Scientist: The target is a nucleotidyltransferase from the Microgenomates group.

Target sequence: MIKSAENKLTLKKIRDIISKEKGVLSRKFGVTKLGIFGSYVFGDYKNDSDVDILVEYNKKLSLFDFVDAEEYLSKKIGKKVDLVSKNSLKKYIKSDILGSAIYV

Starting antibody Fv, numbered sequentially along each chain: VH: QVQLVQSGAEVKKPGASVKVSCKASGYTFTDKLIHWVRQAPGQRLEWMGDINPYAGLTGYNQKFKGRVTITRDTSASTAYMELSSLRSEDTAVYYCARSFSFSLDSWGQGTLVTVSS VL: DIVMTQSPLSLPVTPGEPASISCRSRQSLLDSYGNNYLAWYLQKPGQSPQLLIYKNSNRFSGVPDRFSGSGSGTDFTLKISRVEAEDVGVYYCFQDFGDQATFGGGTKLEIK

Computed backbone of the complex, before any changes:
């Protein structure tokens, strides 16, 4: 109960931060869509857990750099970010991740 | 090699507009942001804005919002910066520069814009 | 805007001696991976700026190894281990981490 309320507040804070950064992410990194998935969505994260972020980008926007985008998001969120491209998801887990992701 | 070549010096009257060009070569133009930076005589470097050349998406220094317009022509591998409602304090050298890892790795030669009555 | 403050404004140096230039940012440029998003430029007299250091610790291609960046968070230093005559010019720190890029005020390095 208490953990569930704290989890929803923490996810809301992360989501709000990412939402504010969408313009910069699009301009500087070519990002078209972002979603949060994994432990922060299910509420089973630890204080030092990485934030799992699903990203989509236009391949024709050759400005995208996973390392730079990941570092940028990590700084803005204040937590380590595990940035994952939709195209790199393994086939057998892809629909579960896409179905549970909280898009921003 | 990477090269950014800017249009020539300009003399303008107050209230006019100026459009400076920046032609890129030696790399795929749409792969890197183009930034615009100016330097008034004896003053510091001042960031004006940038453009994502593929998408045409721009960011501006709030100081110049409303007076500066950054555009590009992808078929010509050229970025443009237009500054309107010119004042004498807009007298400066205007540079274009290419993005690299949160930095600017290649710079144009600069374009002197002189605003005088 | 992340205000960047450099010191000193002017730095006279004897050739062969070390030099240090300070840059302070109003906000931390440090990420969770230990990287600092600060760049250093040199503008030689009559020339365009040239990139020296990016992400505080990386020398750009062709930059001599006498140039190095140190510091973290909000306090950064450009070090020149042995100043040469060709190092004369104005040094700028810079950040482009976010929507607004900013430069420091500049430090003029001079031979005395």
């Amino acid at each position: 109960m208490i953990k569930s309320a704290e989890n929803k507040l923490t996810l809301k804070k992360i989501r709000d931060i990412i939402s504010k950064e969408k313009g910069v992410l699009s301009r500087k990194f070519g990002v078209t869509k972002l979603g949060i998935f994994g432990s922060y969505v299910f509420g089973d994260y630890k204080n030092d857990s990485d934030v799992d972020i699903l990203v989509e980008y236009n391949k024709k926007l050759s400005l995208f750099d996973f390392v730079d985008a990941e570092e940028y998001l990590s700084k803005k969120i204040g937590k380590k970010v595990d940035l994952v491209s939709k195209n790199s998801l393994k086939k057998y887990i892809k629909s579960d991740i896409l179905g549970s992701a909280i898009y921003v | 090699q990477v090269q950014l070549v800017q249009s020539g010096a300009e003399v303008k009257k107050p209230g006019a507009s100026v459009k400076v060009s920046c032609k890129a070569s030696g790399y795929t133009f749409t792969d890197k942001l183009i930034h615009w930076v100016r330097q008034a005589p004896g003053q510091r470097l001042e960031w004006m804005g940038d453009i994502n050349p593929y998408a045409g998406l721009t960011g501006y220094n709030q100081k110049f919002k409303g007076r500066v317009t950054i555009t590009r022509d992808t078929s010509a591998s050229t970025a443009y910066m237009e500054l309107s409602s010119l004042r004498s304090e807009d007298t400066a050298v205007y540079y274009c520069a290419r993005s690299f890892s949160f930095s600017l790795d290649s710079w144009g030669q600069g374009t002197l814009v002189t605003v005088s009555s | 805007d992340i205000v960047m403050t450099q010191s000193p404004l002017s730095l006279p140096v004897t050739p062969g001696e070390p030099a240090s230039i300070s840059c302070r940012s109003r906000q931390s440029l440090l990420d969770s991976y230990g990287n600092n998003y600060l760049a250093w430029y040199l503008q030689k007299p009559g020339q365009s700026p040239q990139l020296l250091i990016y992400k505080n610790s990386n020398r750009f291609s062709g930059v001599p190894d006498r140039f190095s960046g140190s510091g973290s968070g909000t306090d950064f230093t450009l070090k020149i281990s042995r100043v040469e005559a060709e190092d004369v010019g104005v040094y700028y720190c810079f950040q482009d981490f976010g929507d607004q890029a900013t430069f420091g005020g500049g430090t003029k390095l001079e031979i005395k």

All structures and binding effects here are computed predictions, not experimental measurements.

What happens with heavy-chain G to H at position 59, plus light-chain D to N at position 31 and Y to R at position 33?

Colleague: Predicted affinity is far lower, so the starting design remains the baseline. The variant cannot be placed reliably on the target. Light-chain Y33 normally rests against target S74 and K80 and hydrogen-bonds to the V81 backbone. Arginine might be repelled by that lysine, but the substitutions cannot be separated here.

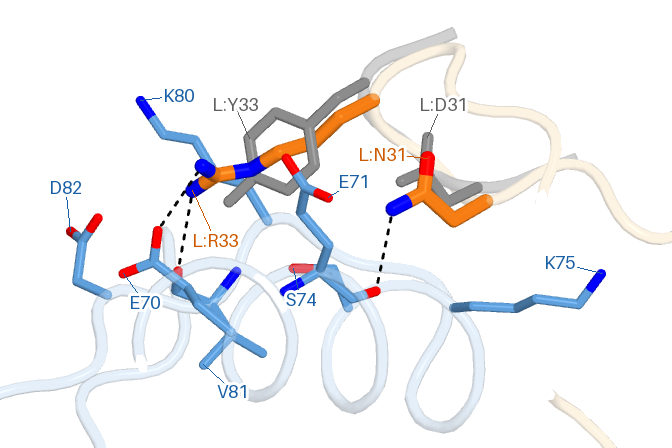
Light-chain Y33R and D31N near target E71, S74, K75, K80 and V81, with old side chains gray, new ones orange and target residues blue. Only one of the repeated predictions is pictured each time, with dashes for its possible hydrogen bonds; a bond that most other predictions lack is treated as absent in the text.

Scientist: And light-chain D to N at position 31 alone?

Colleague: Predicted affinity is essentially unchanged, and the baseline stays. Asparagine removes a negative charge near target E71, but only grazes E71 and K75, and light-chain D99 loses its salt bridge to target R27. These effects may cancel. The previous loss therefore seems to involve the other substitutions.

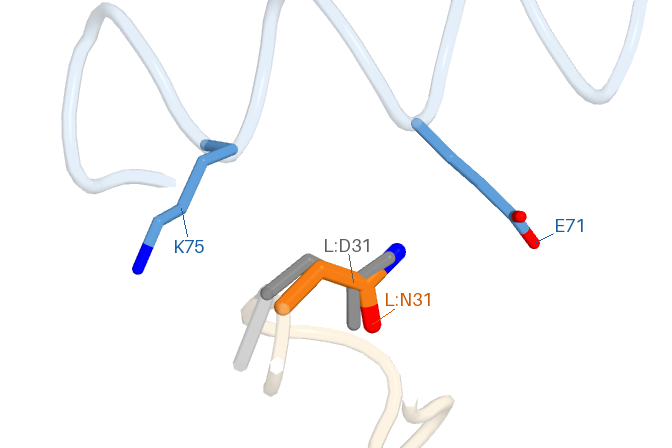
Light-chain D31N beside target E71 and K75.

Scientist: Suppose that substitution comes with heavy-chain D to E at position 31 and light-chain Y to L at position 37?

Colleague: The combination is predicted to strengthen binding and becomes the baseline. In CDR-L1, L37 gives up the tyrosine's hydrogen bond to target E71, while N31 now forms one and lies against K75. Light-chain S32 gains hydrogen bonds to the target backbone at G78 and K79, and heavy-chain E31 just brushes target D65. The smaller leucine may let the loop settle differently, though no substitution can take sole credit.

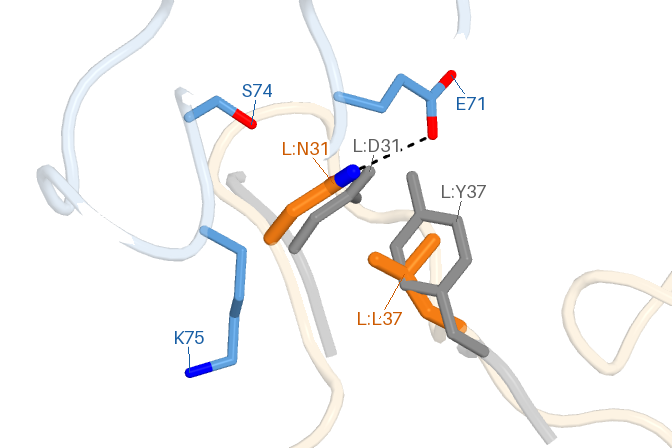
Light-chain D31N and Y37L with target E71, S74 and K75.

Scientist: What about light-chain S to D at position 28?

Colleague: It makes no real difference to predicted affinity and is not kept. Aspartate retains the backbone hydrogen bond to target K75 and adds a salt bridge. Pairing with a flexible lysine may barely repay the cost of shedding water.

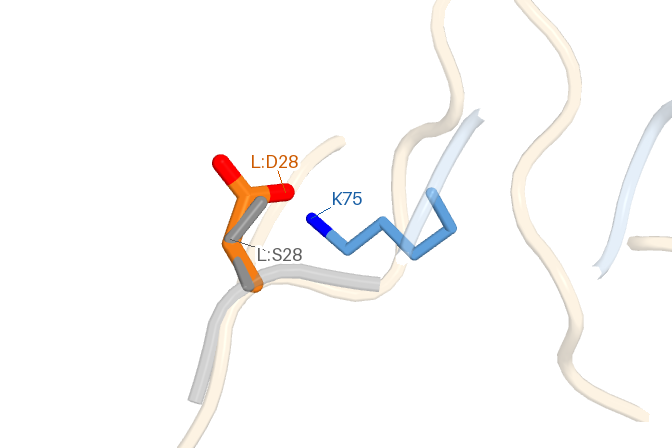
Light-chain S28D next to target K75.

Scientist: How does light-chain S to A at position 32 fare?

Colleague: Predicted affinity is higher, making this the new baseline. Alanine loses the serine's hydrogen bonds to the target's G78 and K79 backbone but still nestles against K79 and K80. Meanwhile, light-chain N31 gains a hydrogen bond to the target's E71 backbone. A methyl group may suit the lysines' hydrocarbon stems better than a hydroxyl does.

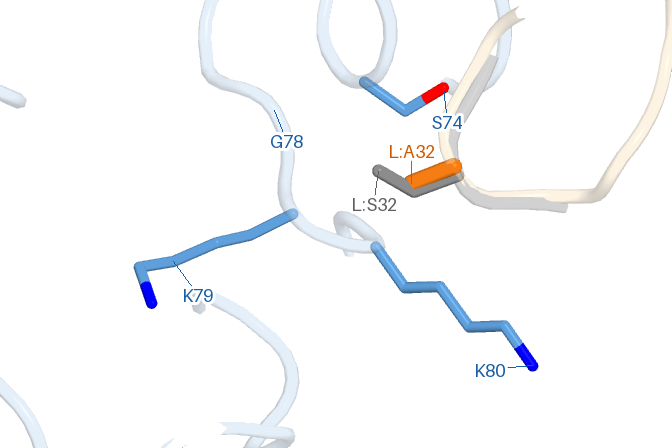
Light-chain S32A with target S74, G78, K79 and K80.

Scientist: Take heavy-chain L to D at position 33 and F to M at position 102, with light-chain F to W at position 97.

Colleague: Together they are predicted to weaken binding, so none is kept. Heavy-chain position 33 trades contact with target K28 for a salt bridge to K59. In CDR-H3, F102 spans target D68, E71 and Y72, whereas methionine retains only Y72. Light-chain W97 still meets Y72 and K75 but loses the backbone hydrogen bond to K76. The new charge pair apparently cannot offset these losses.

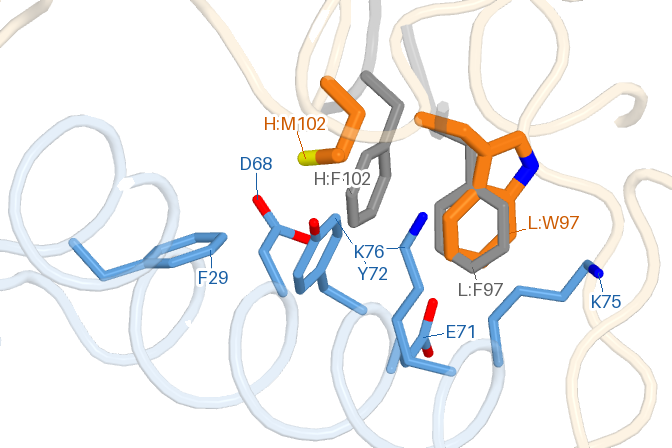
Light-chain F97W and heavy-chain F102M with target F29, D68, E71, Y72, K75 and K76.

Scientist: And light-chain D to F at position 96?

Colleague: Predicted affinity drops sharply, and the baseline stands. This CDR-L3 aspartate forms a salt bridge with target K28. Phenylalanine lies against the lysine and makes a backbone hydrogen bond to it, but cannot balance its charge. As this is the only substitution, it suggests that the negative charge matters greatly here.

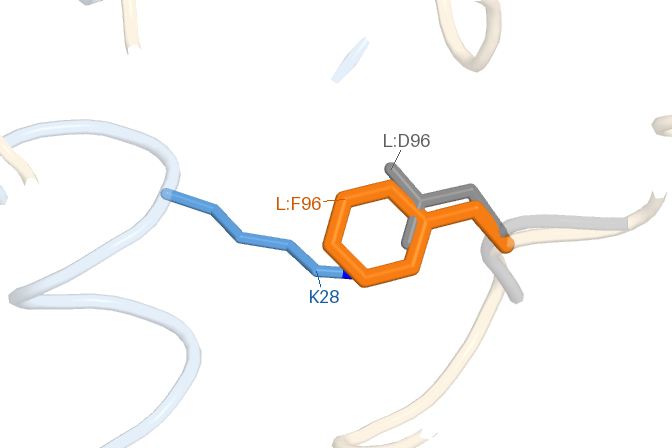
Light-chain D96F beside target K28.

Scientist: What comes of heavy-chain Y to L at position 54 and T to N at position 58, with light-chain G to V at position 98?

Colleague: The predicted affinity is lower, so we keep the baseline. Y54 in CDR-H2 rests on target N58 and K59 and hydrogen-bonds to the N58 backbone. Leucine has no hydroxyl and meets target L61 instead. The other two positions make only glancing contact before and after, so losing the tyrosine is a plausible but unproven cause.

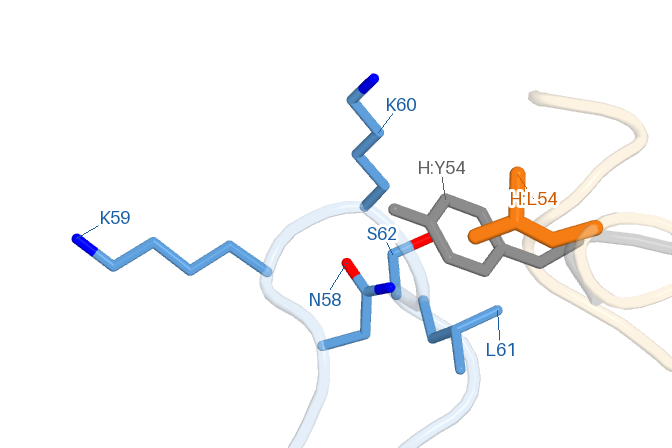
Heavy-chain Y54L near the target segment from N58 to S62.

Scientist: What does light-chain F to V at position 97 do?

Colleague: It is predicted to strengthen binding and is carried into the baseline. Valine preserves the contacts with target Y72 and K75 and the backbone hydrogen bond to K76, while light-chain N31 gains contact with target S74. Such similar contacts hardly explain the gain. A compact side chain may simply fit against this helix more easily.

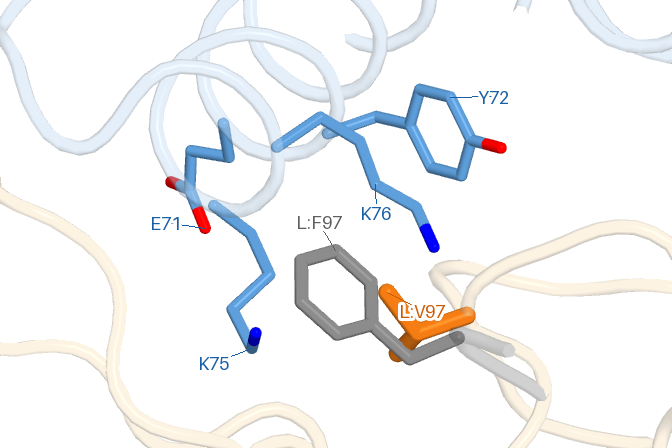
Light-chain F97V with target E71, Y72, K75 and K76.

Scientist: Consider heavy-chain L to G at position 57 and F to I at position 102, plus light-chain L to H at position 29.

Colleague: That is predicted to weaken binding greatly, leaving the baseline in place. Glycine gives up most of the leucine's contact with target S26 and R27. Isoleucine meets target F29 and D68 but no longer E71 or Y72, and histidine loses a faint contact with K75. The antibody also sits differently, dropping hydrogen bonds from heavy-chain Y54 and light-chain S28 and N31. Removing nonpolar bulk at two contact points may unseat it.

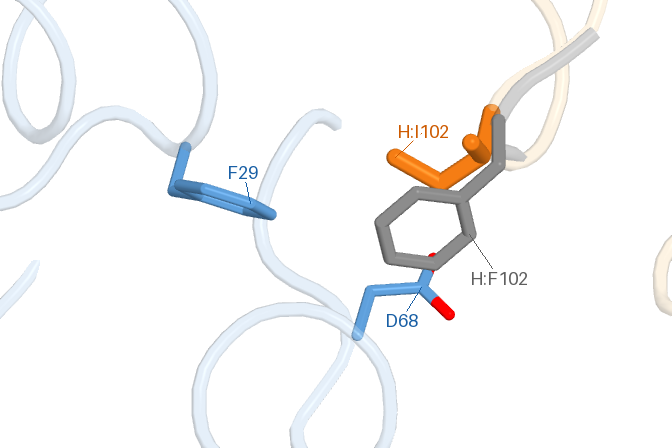
Heavy-chain F102I near target F29 and D68, with the old binder laid onto the new pose.

Scientist: How about light-chain N to F at position 31?

Colleague: Binding is predicted to be weaker, and the asparagine stays. The ring lies against target E71, Y72 and K75, but cannot reproduce the amide's hydrogen bond to the E71 backbone. Light-chain S28 also loses its hydrogen bond to K75, although L30 gains one. A small hydrogen-bond donor seems to suit this spot better than a bulky ring.

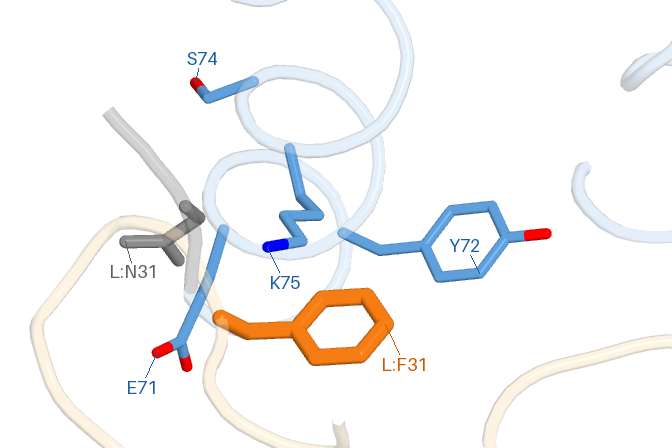
Light-chain N31F with target E71, Y72, S74 and K75.

Scientist: What of heavy-chain D to R at position 50 and F to Y at position 102, with light-chain Y to W at position 33?

Colleague: Predicted affinity falls a long way, and the baseline is retained. No dependable binding arrangement emerges, so only the old contacts offer clues. Heavy-chain D50 pairs with target R27, and reversing its charge would put two arginines together. The other substitutions enlarge rings that already lie against the target helix bearing E71. Any of the three could contribute.

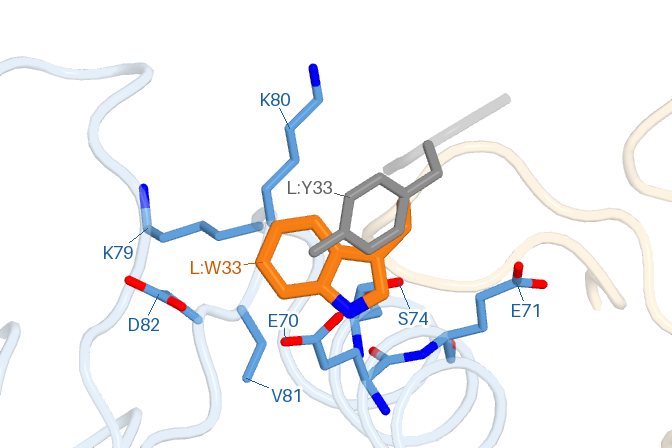
Light-chain Y33W near target E70, E71, S74, K80 and V81, with the variant laid onto the earlier design's pose.

Scientist: And light-chain L to F at position 37?

Colleague: Predicted affinity stays about level, so leucine remains. Phenylalanine turns slight contact with target E71 and K75 into fuller packing, but heavy-chain F102 and light-chain Y33 both lose contact with E71. The ring appears to redistribute contact with little net benefit.

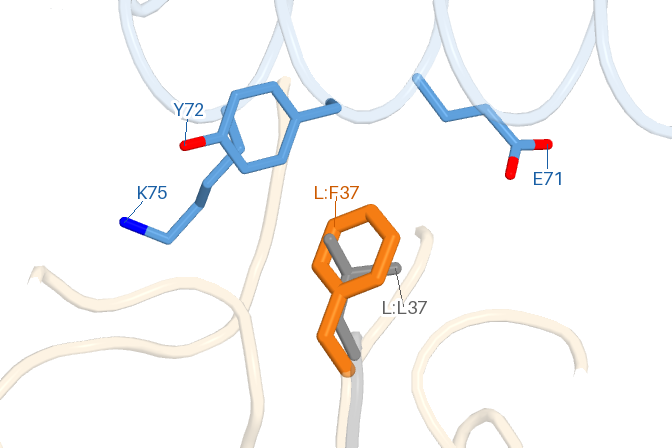
Light-chain L37F with target E71, Y72 and K75.

Scientist: What follows from heavy-chain N to W at position 52?

Colleague: This is predicted to weaken binding substantially and is dropped. The CDR-H2 asparagine hydrogen-bonds to the backbone of target R27. Tryptophan touches R27 and G30 without making that bond, and the antibody moves. Heavy-chain Y54 loses its hold on target N58 and K59, and heavy-chain S101 its hydrogen bond to target D68. The indole is probably too large for the site.

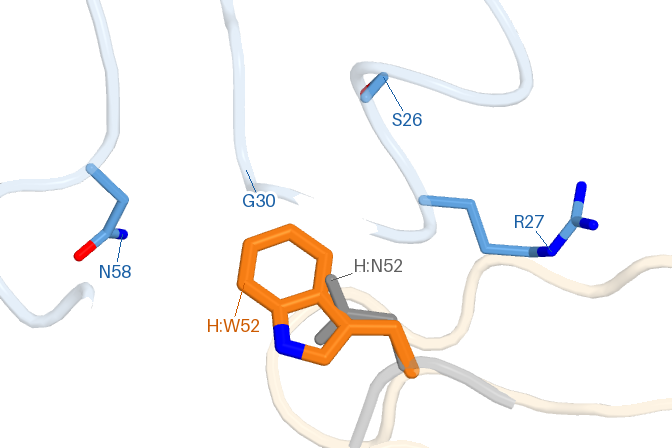
Heavy-chain N52W with target S26, R27, G30 and N58.

Scientist: How does light-chain G to E at position 98 compare?

Colleague: There is no clear change in predicted affinity, and the baseline holds. Glycine makes a backbone hydrogen bond to target K28, while glutamate only skims K76 and forms no salt bridge. Light-chain V97 also loses contact with target Y72 and K75. The contacts do not explain why these losses are tolerated.

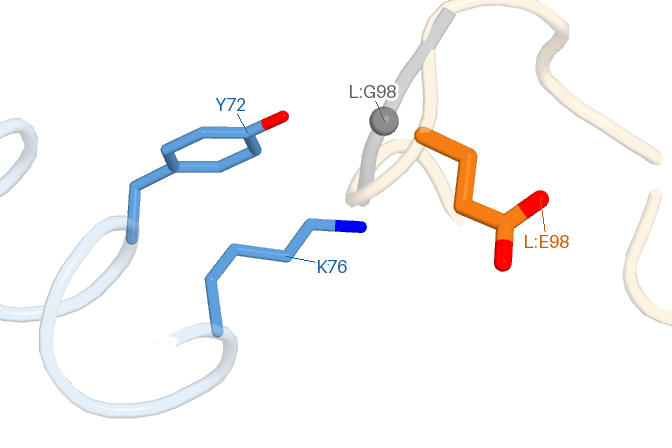
Light-chain G98E near target Y72 and K76.

Scientist: What about heavy-chain S to D at position 101, with light-chain Y to F at position 33 and L to E at position 37?

Colleague: Predicted affinity is much lower, so these are not adopted. The complex is too uncertain to show new contacts. In the baseline, heavy-chain S101 hydrogen-bonds to target D68 and light-chain L37 is near target E71, so both new acids would face like charges. Phenylalanine also lacks the hydroxyl for bonding to the target's V81 backbone. Their separate effects are unknown.

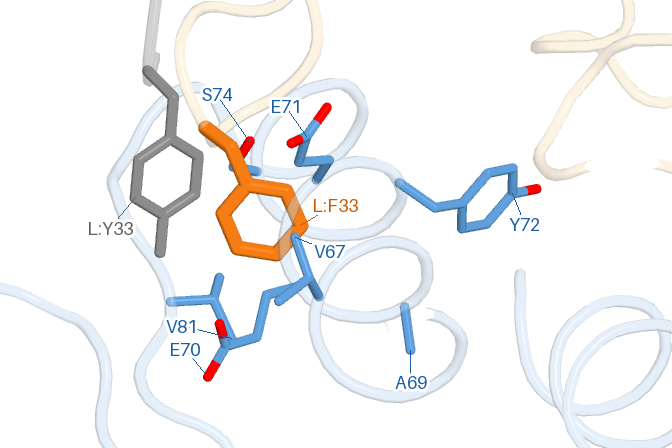
Light-chain Y33F near target E70, E71, S74 and V81, with the variant laid onto the earlier design's pose.

Scientist: Which design is best overall?

Colleague: The baseline carrying heavy-chain D31E and light-chain D31N, S32A, Y37L and F97V. Its predicted affinity is far higher than the starting design's, and its interface is modelled with confidence.

Final sequence: VH: QVQLVQSGAEVKKPGASVKVSCKASGYTFTEKLIHWVRQAPGQRLEWMGDINPYAGLTGYNQKFKGRVTITRDTSASTAYMELSSLRSEDTAVYYCARSFSFSLDSWGQGTLVTVSS VL: DIVMTQSPLSLPVTPGEPASISCRSRQSLLNAYGNNLLAWYLQKPGQSPQLLIYKNSNRFSGVPDRFSGSGSGTDFTLKISRVEAEDVGVYYCFQDVGDQATFGGGTKLEIK

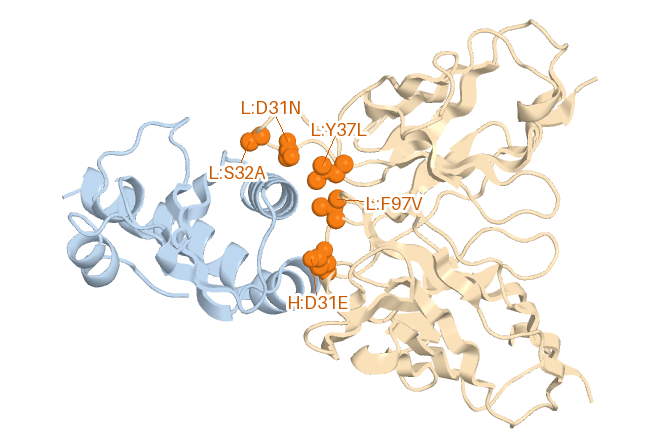
The whole final complex, with the target pale blue, the binder pale orange and side chains that differ from the start as orange spheres.

Scientist: So what does this target want from a binder?

Colleague: Around target R27 and K28, the predictions favor acids at heavy-chain 50 and light-chain 96 and 99, with the clearest evidence for D96. Heavy-chain N52 supplies a small hydrogen-bonding side chain, L33 and L57 add nonpolar contact, and Y54 reaches the neighboring target loop.

Along the target helix from D68 to K76, they favor a neutral donor at light-chain 31 and a compact hydrophobic residue at light-chain 97, with alanine at light-chain 32 against the following loop. Light-chain 37 accepts leucine or phenylalanine. Light-chain K55 and N35 provide polar partners for the helix's acids, though neither is varied. Light-chain Y33 and heavy-chain S101 and F102 look worth preserving, but that evidence comes only from combined substitutions.

The predictions argue against bulky rings at heavy-chain 52 or light-chain 31 and 96, and, less certainly, against placing like charges beside target R27, D68 or E71. An extra salt bridge or wider contact does not by itself raise predicted affinity.